# Mutating a minibinder against an Fe-S hydro-lyase domain

This site sets aromatic and aliphatic side chains among lysine, arginine and glutamate residues and glycine-rich stretches of backbone. A binder has to cover the greasy surfaces while leaving the polar groups either a partner or access to water. The target is an Fe-S hydro-lyase tartrate dehydratase beta-type catalytic domain-containing protein, and the binder is a helical miniprotein of 86 residues.

Target sequence: MPDFVGDEGEAVKIDLNLPQKEALATLSKYPVKTRLALTGTIIVARDIAHAKMMEMLESGKGLPDYIKKYPVYYAGPAKKPDGKPSGSFGPTTSNRMDPYVEPFQSNGGSMIMIGKGNRSDMVTDACKKNGGFYLGSIGGVAAILADKSIKKVECLDMEELGMEAVWKIDVVDFPAFTIVDDKGNDFFKMGNASEQKMNFSH

Starting binder: GPTLERKEKLLRLAKEAIKEYNEAEEDDEEIVDPDAIFVRKAFEEFGTGNLSPENKELLYNVEFMMAIMKLEEFIELLKKLIKEAQ

Computed backbone of the complex, before any changes:
């Protein structure tokens, strides 16, 4: 794979090993469509895990610390590649998690979300109100870049859910793009909502 | 944007990625989804050797498009753009 993380090609480096507040401050400096390289710990969770975390919040137990401390990647695992340190993780359809964004963010969770696809106005509004971000990532990145990007994989919580468990992954230069920022900007809403805003001419 | 020739090549690679995905055995540990296969194919085609500014821009845009849409949607976009350029 060619290295798009470099001086000229320029992914902005985000150090997720620092307190999340510092990652948020760095993300806030750059516009939508900025190419990012993420290094540190990310939590992988999707539909059922989010529903269980919402039940915890509604019951008064609060959100688990991991969803408040780390970015969340809306994804699930594939089989672990033979001889590699981790399995592949592919993103799921992000907008199914839209209803959780405001409740989680107002309680300190899901401040940095990674996934694929567009989100509804709920997410744009939540990120503006709460200072959050939604980042896009290419499908199947972990399968292509497993030995370059994902360095460690651990089943962190909800093991009984299998593929829908909560996973903790350590990544180096994990590729992403800012899609929704903390100022109400959303790539899918900038300019024409037609194919022209997705125009391949850029 | 990319030339007509480049769009046509990307479309061919995308179709090959879907075919490879559909033909893969379920226990193939390298196969996650067709979008990832497509990105790999694009990098193999355009990302070898001394990476020209044109190829660098193309691969950036491929990476971005695959971060925001499914491969099937991208195929339909490519078909439309190719038709408009003819």
């Amino acid at each position: 794979m060619p290295d798009f993380v470099g001086d000229e090609g320029e992914a902005v480096k985000i150090d997720l090993n620092l307190p999340q507040k510092e990652a948020l401050a760095t993300l806030s400096k750059y516009p939508v469509k900025t190419r990012l390289a993420l290094t540190g710990t990310i939590i992988v969770a999707r539909d059922i895990a989010h529903a269980k975390m919402m039940e915890m919040l509604e019951s008064g137990k609060g959100l688990p610390d991991y969803i408040k401390k780390y970015p969340v990647y809306y994804a699930g695992p594939a089989k672990k590649p033979d001889g590699k340190p981790s399995g592949s993780f592919g993103p799921t359809t992000s907008n199914r998690m839209d209803p959780y964004v405001e409740p989680f963010q107002s309680n300190g969770g899901s401040m940095i979300m990674i996934g694929k696809g567009n989100r509804s106005d709920m997410v744009t509004d939540a990120c503006k109100k709460n200072g959050g971000f939604y980042l896009g990532s290419i499908g199947g990145v972990a399968a292509i870049l497993a030995d370059k990007s994902i360095k460690k994989v651990e089943c962190l919580d909800m093991e009984e859910l299998g593929m829908e468990a909560v996973w903790k992954i350590d990544v180096v230069d994990f590729p992403a793009f800012t899609i929704v920022d903390d100022k109400g900007n959303d790539f899918f809403k900038m300019g024409n909502a037609s194919e022209q805003k997705m125009n391949f001419s850029h | 944007g990319p030339t007509l020739e480049r769009k046509e090549k990307l479309l061919r690679l995308a179709k090959e990625a879907i075919k490879e995905y559909n033909e893969a055995e379920e226990d193939d540990e390298e196969i996650v989804d067709p979008d990832a296969i497509f990105v790999r194919k694009a990098f193999e085609e355009f990302g070898t050797g001394n990476l020209s500014p044109e190829n660098k821009e193309l691969l950036y845009n491929v990476e971005f498009m695959m971060a925001i849409m499914k491969l099937e949607e991208f195929i339909e976009l490519l078909k439309k753009l190719i038709k408009e350029a003819q």

Every structure and outcome here is computed, with no binding measured. Each mutant is made from, and compared with, the working design, meaning the best binder up to that point.

1. With proline in place of Val32, the binder likely ranks alongside the starting design. In this binder loop, valine rests against target Ser88, whereas proline meets target Ile144. Binder Lys7 also gains contact with target Phe200. Trading one small contact for another seems to make little difference, and the starting sequence remains the working design.

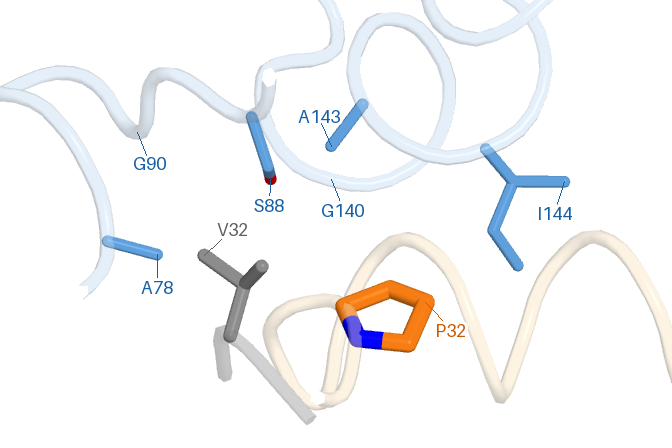
Proline in place of binder Val32 near target Ser88 and Ile144, with the old side chain gray, the new one orange and target residues blue. Only one of the repeated predictions is pictured each time, with dashes for its possible hydrogen bonds; the description keeps to bonds found in a majority of the models.

2. With glutamate in place of Asp28, proline in place of Glu29, methionine in place of Glu63 and glutamate in place of Lys70, predicted binding is stronger than in the working design. On binder helix 3, position 63 gives up a salt bridge to target Arg35, keeps target Ile138 and Phe177, and adds target Phe4 and Val141. The binder resettles, and its Glu57 takes over the bridge. The three loop positions make little or no contact. Methionine plausibly suits these nonpolar neighbours better than a carboxylate, which is costly to strip of water, but its effect is not isolated. All four mutations are carried forward.

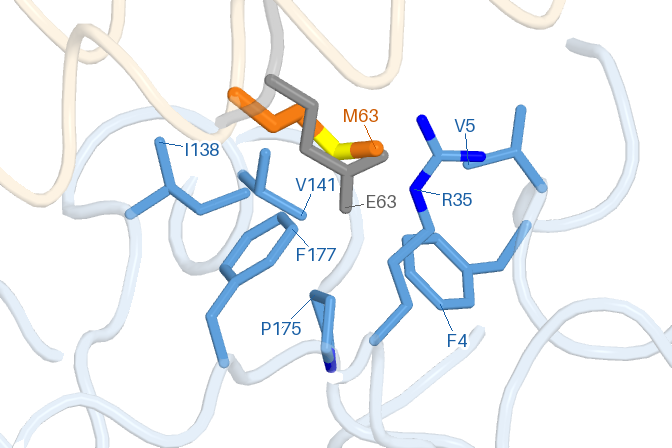
Methionine in place of binder Glu63, with target Phe4, Arg35, Ile138, Val141 and Phe177.

3. After putting tryptophan in place of Glu28, tyrosine in place of Gly47, tryptophan in place of Glu57 and tyrosine in place of Phe64, predicted affinity is sharply reduced. In the binder's loops, Trp28 finds target Met163 and Tyr47 finds target Met1 and Pro2. On helix 3, however, Trp57 forfeits the bridge to target Arg35, and Tyr64 leaves target Lys33 and Phe187 for Gln196. The binder moves, breaking the hydrogen bond from its Met66 backbone to target Lys116. New loop contacts apparently cannot repay this disruption.

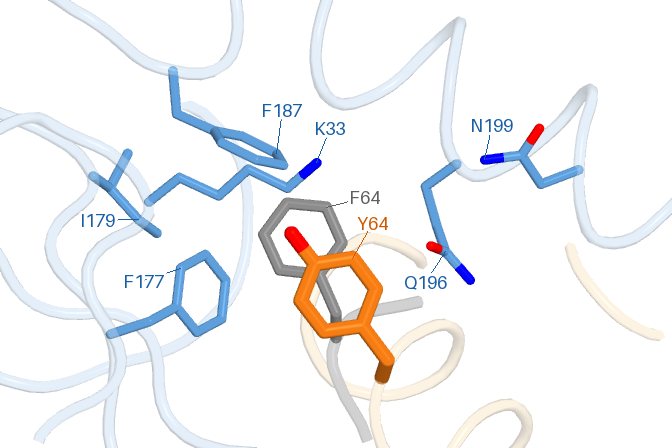
Tyrosine in place of binder Phe64, with target Lys33, Phe177, Phe187 and Gln196.

4. The combination of tyrosine in place of Gly1, threonine in place of Lys7, asparagine in place of Leu58 and aspartate in place of Glu70 is a predicted loss for binding. Binder Gly1 and Lys7 hydrogen-bond to the target backbone at His202 and Phe200 respectively, and binder Leu58 grazes that same phenylalanine. None of their replacements holds a contact, while position 70 still only brushes target Lys116. A looser grip on the target's C-terminal tail may be the cause.

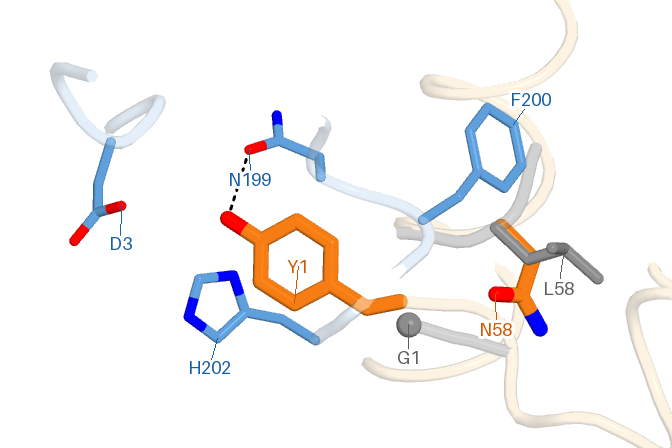
Tyrosine in place of binder Gly1 and asparagine in place of Leu58, with target Phe200 and His202.

5. With aspartate in place of Lys7, isoleucine in place of Leu10, histidine in place of Tyr60 and alanine in place of Leu81, the binder likely ranks below the working design. Tyr60, on binder helix 3, lies against target Val5, Arg35 and Phe177. Histidine touches target Phe4 and hydrogen-bonds to Arg35, but misses Val5 and Phe177, and the binder's Glu57 bridge disappears. Binder Asp7 and Ala81 only skim the target's tail. Either region could account for the decline.

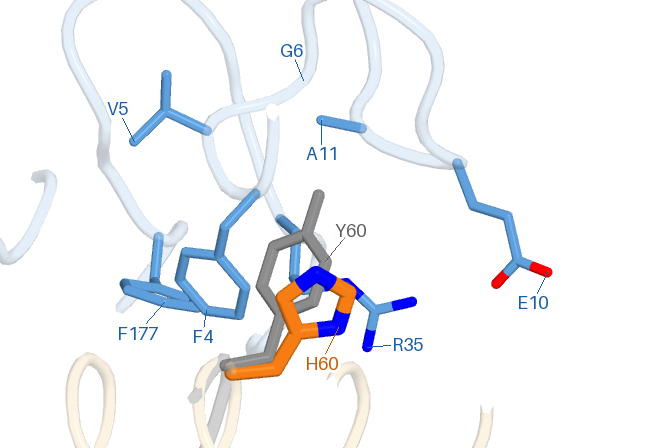
Histidine in place of binder Tyr60, with target Phe4, Val5, Arg35 and Phe177.

6. In the mutant with leucine in place of Tyr60, modelled binding is weaker than in the working design. Leucine contacts target Phe4 and Arg35 but not Val5 or Phe177, and binder Glu57 again loses its salt bridge. This single mutation suggests that hydrophobicity alone is insufficient here, and that the reach and flat face of a large ring matter.

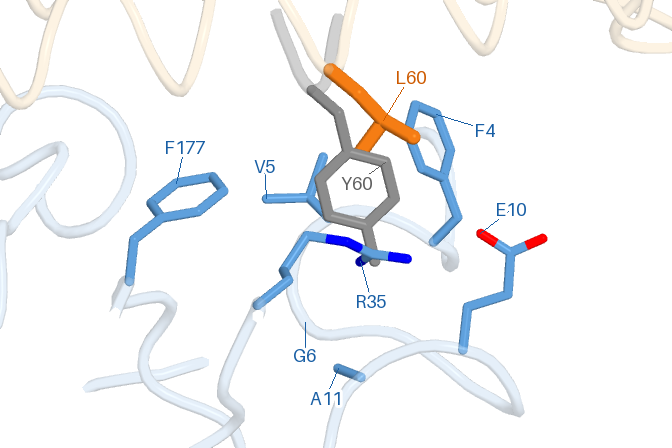
Leucine in place of binder Tyr60, with target Phe4, Val5, Arg35 and Phe177.

7. Expected affinity with glutamine in place of Tyr60 is greatly reduced. Glutamine makes only glancing contact with target Phe4 and Arg35. The binder's Glu57 bridge is lost, and its Ala67 parts from target Ser137. A flexible polar amide seems a poor cover for the surface that the ring occupies.

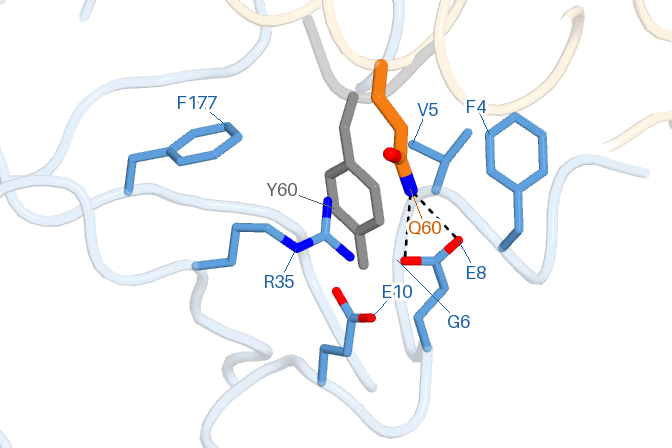
Glutamine in place of binder Tyr60, with target Phe4, Arg35 and Phe177.

8. Together, arginine in place of Pro29, leucine in place of Ile31, glutamate in place of Asp35 and methionine in place of Phe64 are a computed loss for binding. Binder Glu35 preserves the salt bridge to target Lys116, and Met64 retains target Lys33, Phe177 and Phe187 while adding Gln196. Binder Arg29 finds no partner, and Leu31 lets go of target Ala78. As the binder repositions, hydrogen bonds from its Lys7 to target Phe200 and its Met66 to target Lys116 vanish, so the cost may be partly indirect.

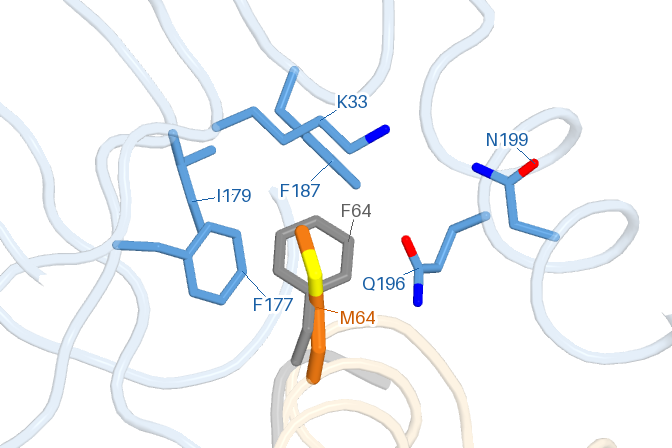
Methionine in place of binder Phe64, with target Lys33, Phe177, Phe187 and Gln196.

9. With tyrosine in place of Asp27, arginine in place of Phe43, isoleucine in place of Phe64 and histidine in place of Ala67, the binder likely ranks far below the working design. Tyr27 reaches target Pro81 and Arg43 pairs with target Asp3, but Ile64 loses target Lys33 and Phe187. Binder Ala67 nestles against target Gly136 and Ser137, with a backbone hydrogen bond to target Gly117. Histidine there spreads onto target Lys116, Phe177 and Ile179, yet binder Met63, Met66 and Ile68 separate from target Phe177, Ile138 and Phe188 respectively. Its bulk may displace helix 3, though the other mutations could contribute.

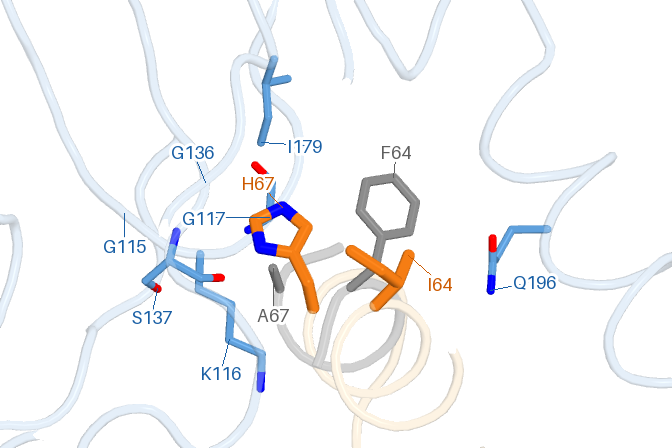
Histidine in place of binder Ala67 and isoleucine in place of Phe64, with target Gly117, Gly136, Ser137 and Gln196.

10. With phenylalanine in place of Glu26, histidine in place of Tyr60, serine in place of Asn61 and isoleucine in place of Leu78, predicted binding is much weaker than in the working design. Ser61 keeps contact with target Phe200 and Ile78 gains it, while Phe26 engages nothing. His60 merely grazes target Phe4, Asp7 and Arg35. The binder also loses its Glu57 bridge, its Lys7 hydrogen bond and the contact of its Met63 with target Phe177. This fits a need for a large ring at position 60, without isolating it.

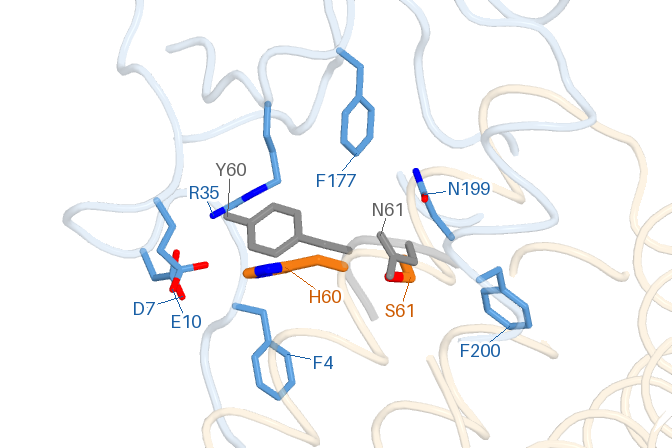
Histidine in place of binder Tyr60 and serine in place of Asn61, with target Phe4, Arg35, Phe177 and Phe200.

11. After putting aspartate in place of Glu26, methionine in place of Glu30, tyrosine in place of Leu58 and isoleucine in place of Leu81, computed affinity is reduced. Binder positions 26 and 58 make little contact either way. Met30 gains target Ala78, and binder Glu73 forms a salt bridge with target Lys197. However, binder positions 2, 61 and 81 all lose target Phe200, and Met63 loses target Phe177. Packing around these aromatic rings may be worth more than the additions.

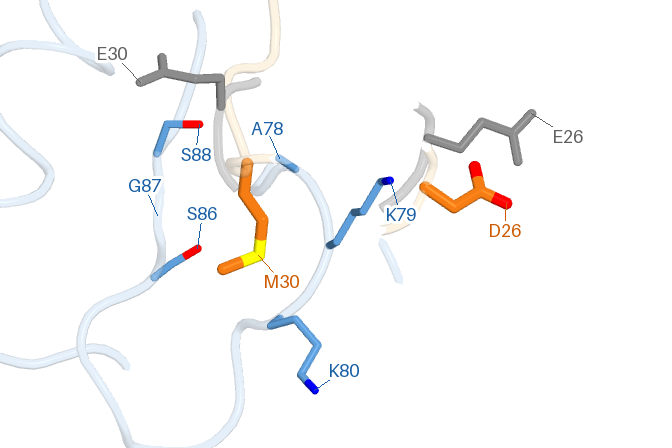
Methionine in place of binder Glu30 and aspartate in place of Glu26, with target Ala78 and Lys79.

12. Asparagine in place of Tyr60 is a predicted loss for binding. Like leucine, it touches target Phe4 and Arg35, falls short of Val5 and Phe177, and costs the binder its Glu57 bridge. Its firmer contact may explain why it suffers less than glutamine. The working design is still mutant 2.

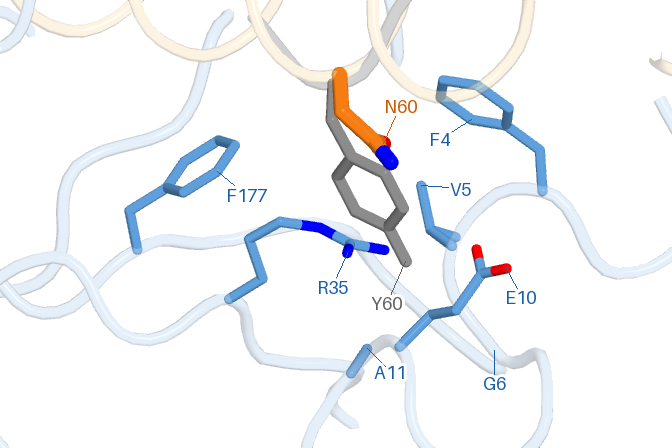
Asparagine in place of binder Tyr60, with target Phe4, Val5, Arg35 and Phe177.

13. With glutamine in place of Arg6, leucine in place of Lys7, leucine in place of Asn22 and serine in place of Asp33, the binder likely ranks above the working design. Of the new residues, only Leu7 on helix 1 steadily touches the target, exchanging a hydrogen bond to the backbone of target Phe200 for nonpolar contact with that residue. In the adjusted complex, binder Leu58, Asn61 and Met65 settle against target Phe200, Ser201 and Lys197 respectively. Better enclosure of the phenylalanine is a plausible reason, although the credit belongs to the set. All four mutations enter the working design.

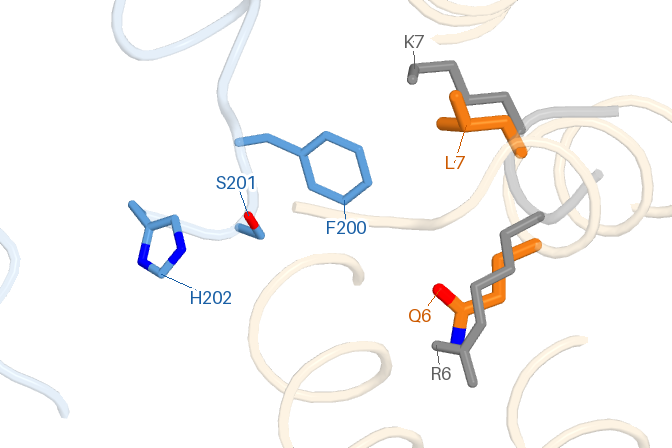
Leucine in place of binder Lys7 and glutamine in place of Arg6, with target Phe200, Ser201 and His202.

14. In the mutant with tryptophan in place of Tyr60, modelled binding is stronger than in the working design. The tyrosine by now contacts target Phe4, Glu10, Arg35 and Phe177. Tryptophan keeps them all, adds target Val5 and Ala11, and hydrogen-bonds to Glu10, although binder Asn61 releases target Ser201. Indole offers both a broad face and an NH donor, which appears to suit this mixed patch. The mutation is kept.

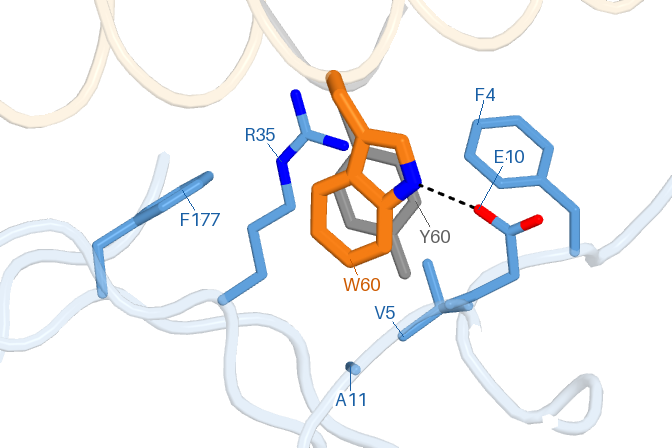
Tryptophan in place of binder Tyr60, with target Phe4, Val5, Glu10, Ala11, Arg35 and Phe177.

15. Expected affinity with asparagine in place of Met63 is reduced. Methionine spans target Phe4, Ile138, Pro175 and Phe177, of which asparagine retains only Phe177. Target Glu10 also loses its salt bridge with binder Lys56 and its hydrogen bond with binder Trp60. Together with the earlier replacement of glutamate, this suggests that the pocket prefers a long nonpolar side chain. Methionine stays.

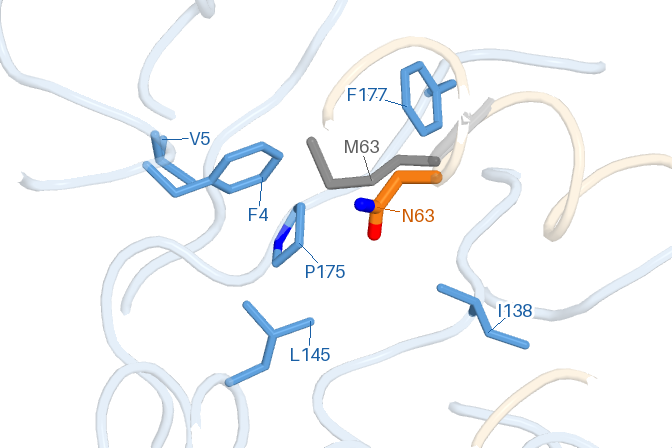
Asparagine in place of binder Met63, with target Phe4, Ile138, Pro175 and Phe177.

The best design overall is mutant 14, which is predicted to rank far above the start and has a confidently modelled interface. It carries Glu28, Pro29, Met63 and Glu70 from mutant 2, Gln6, Leu7, Leu22 and Ser33 from mutant 13, and Trp60.

Final binder: GPTLEQLEKLLRLAKEAIKEYLEAEEDEPEIVSPDAIFVRKAFEEFGTGNLSPENKELLWNVMFMMAIMELEEFIELLKKLIKEAQ

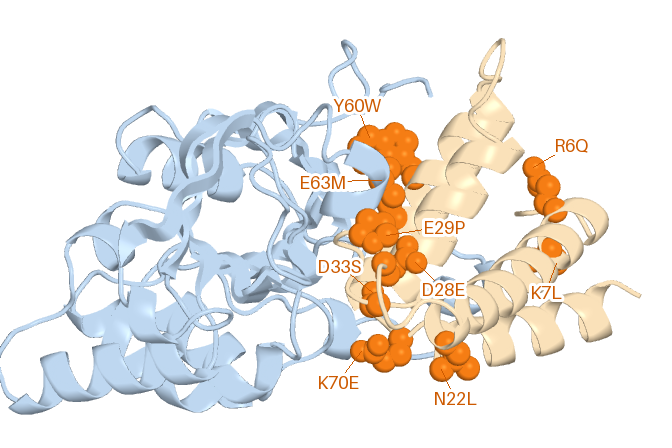
The final complex, with the target pale blue, the binder pale orange and side chains that differ from the start as orange spheres.

The predictions favor an interface carried by binder helix 3. Position 60 does best with a large aromatic ring, especially tryptophan, beside target Glu10, Arg35 and Phe177. Position 63 does best with a long nonpolar chain among target Phe4, Ile138 and Phe177. Single mutations support both preferences.

Combined mutations give less certain support for keeping binder Phe64 against target Phe177 and Phe187, a small residue at binder position 67, and nonpolar side chains such as Leu7 and Leu81 around target Phe200. The favored design also pairs binder Asp35, Lys56 and Glu57 with target Lys116, Glu10 and Arg35 respectively. The predictions argue against smaller side chains at position 60, a short polar one at position 63, and new peripheral contacts that come at the expense of the packing and backbone hydrogen bonds of helix 3.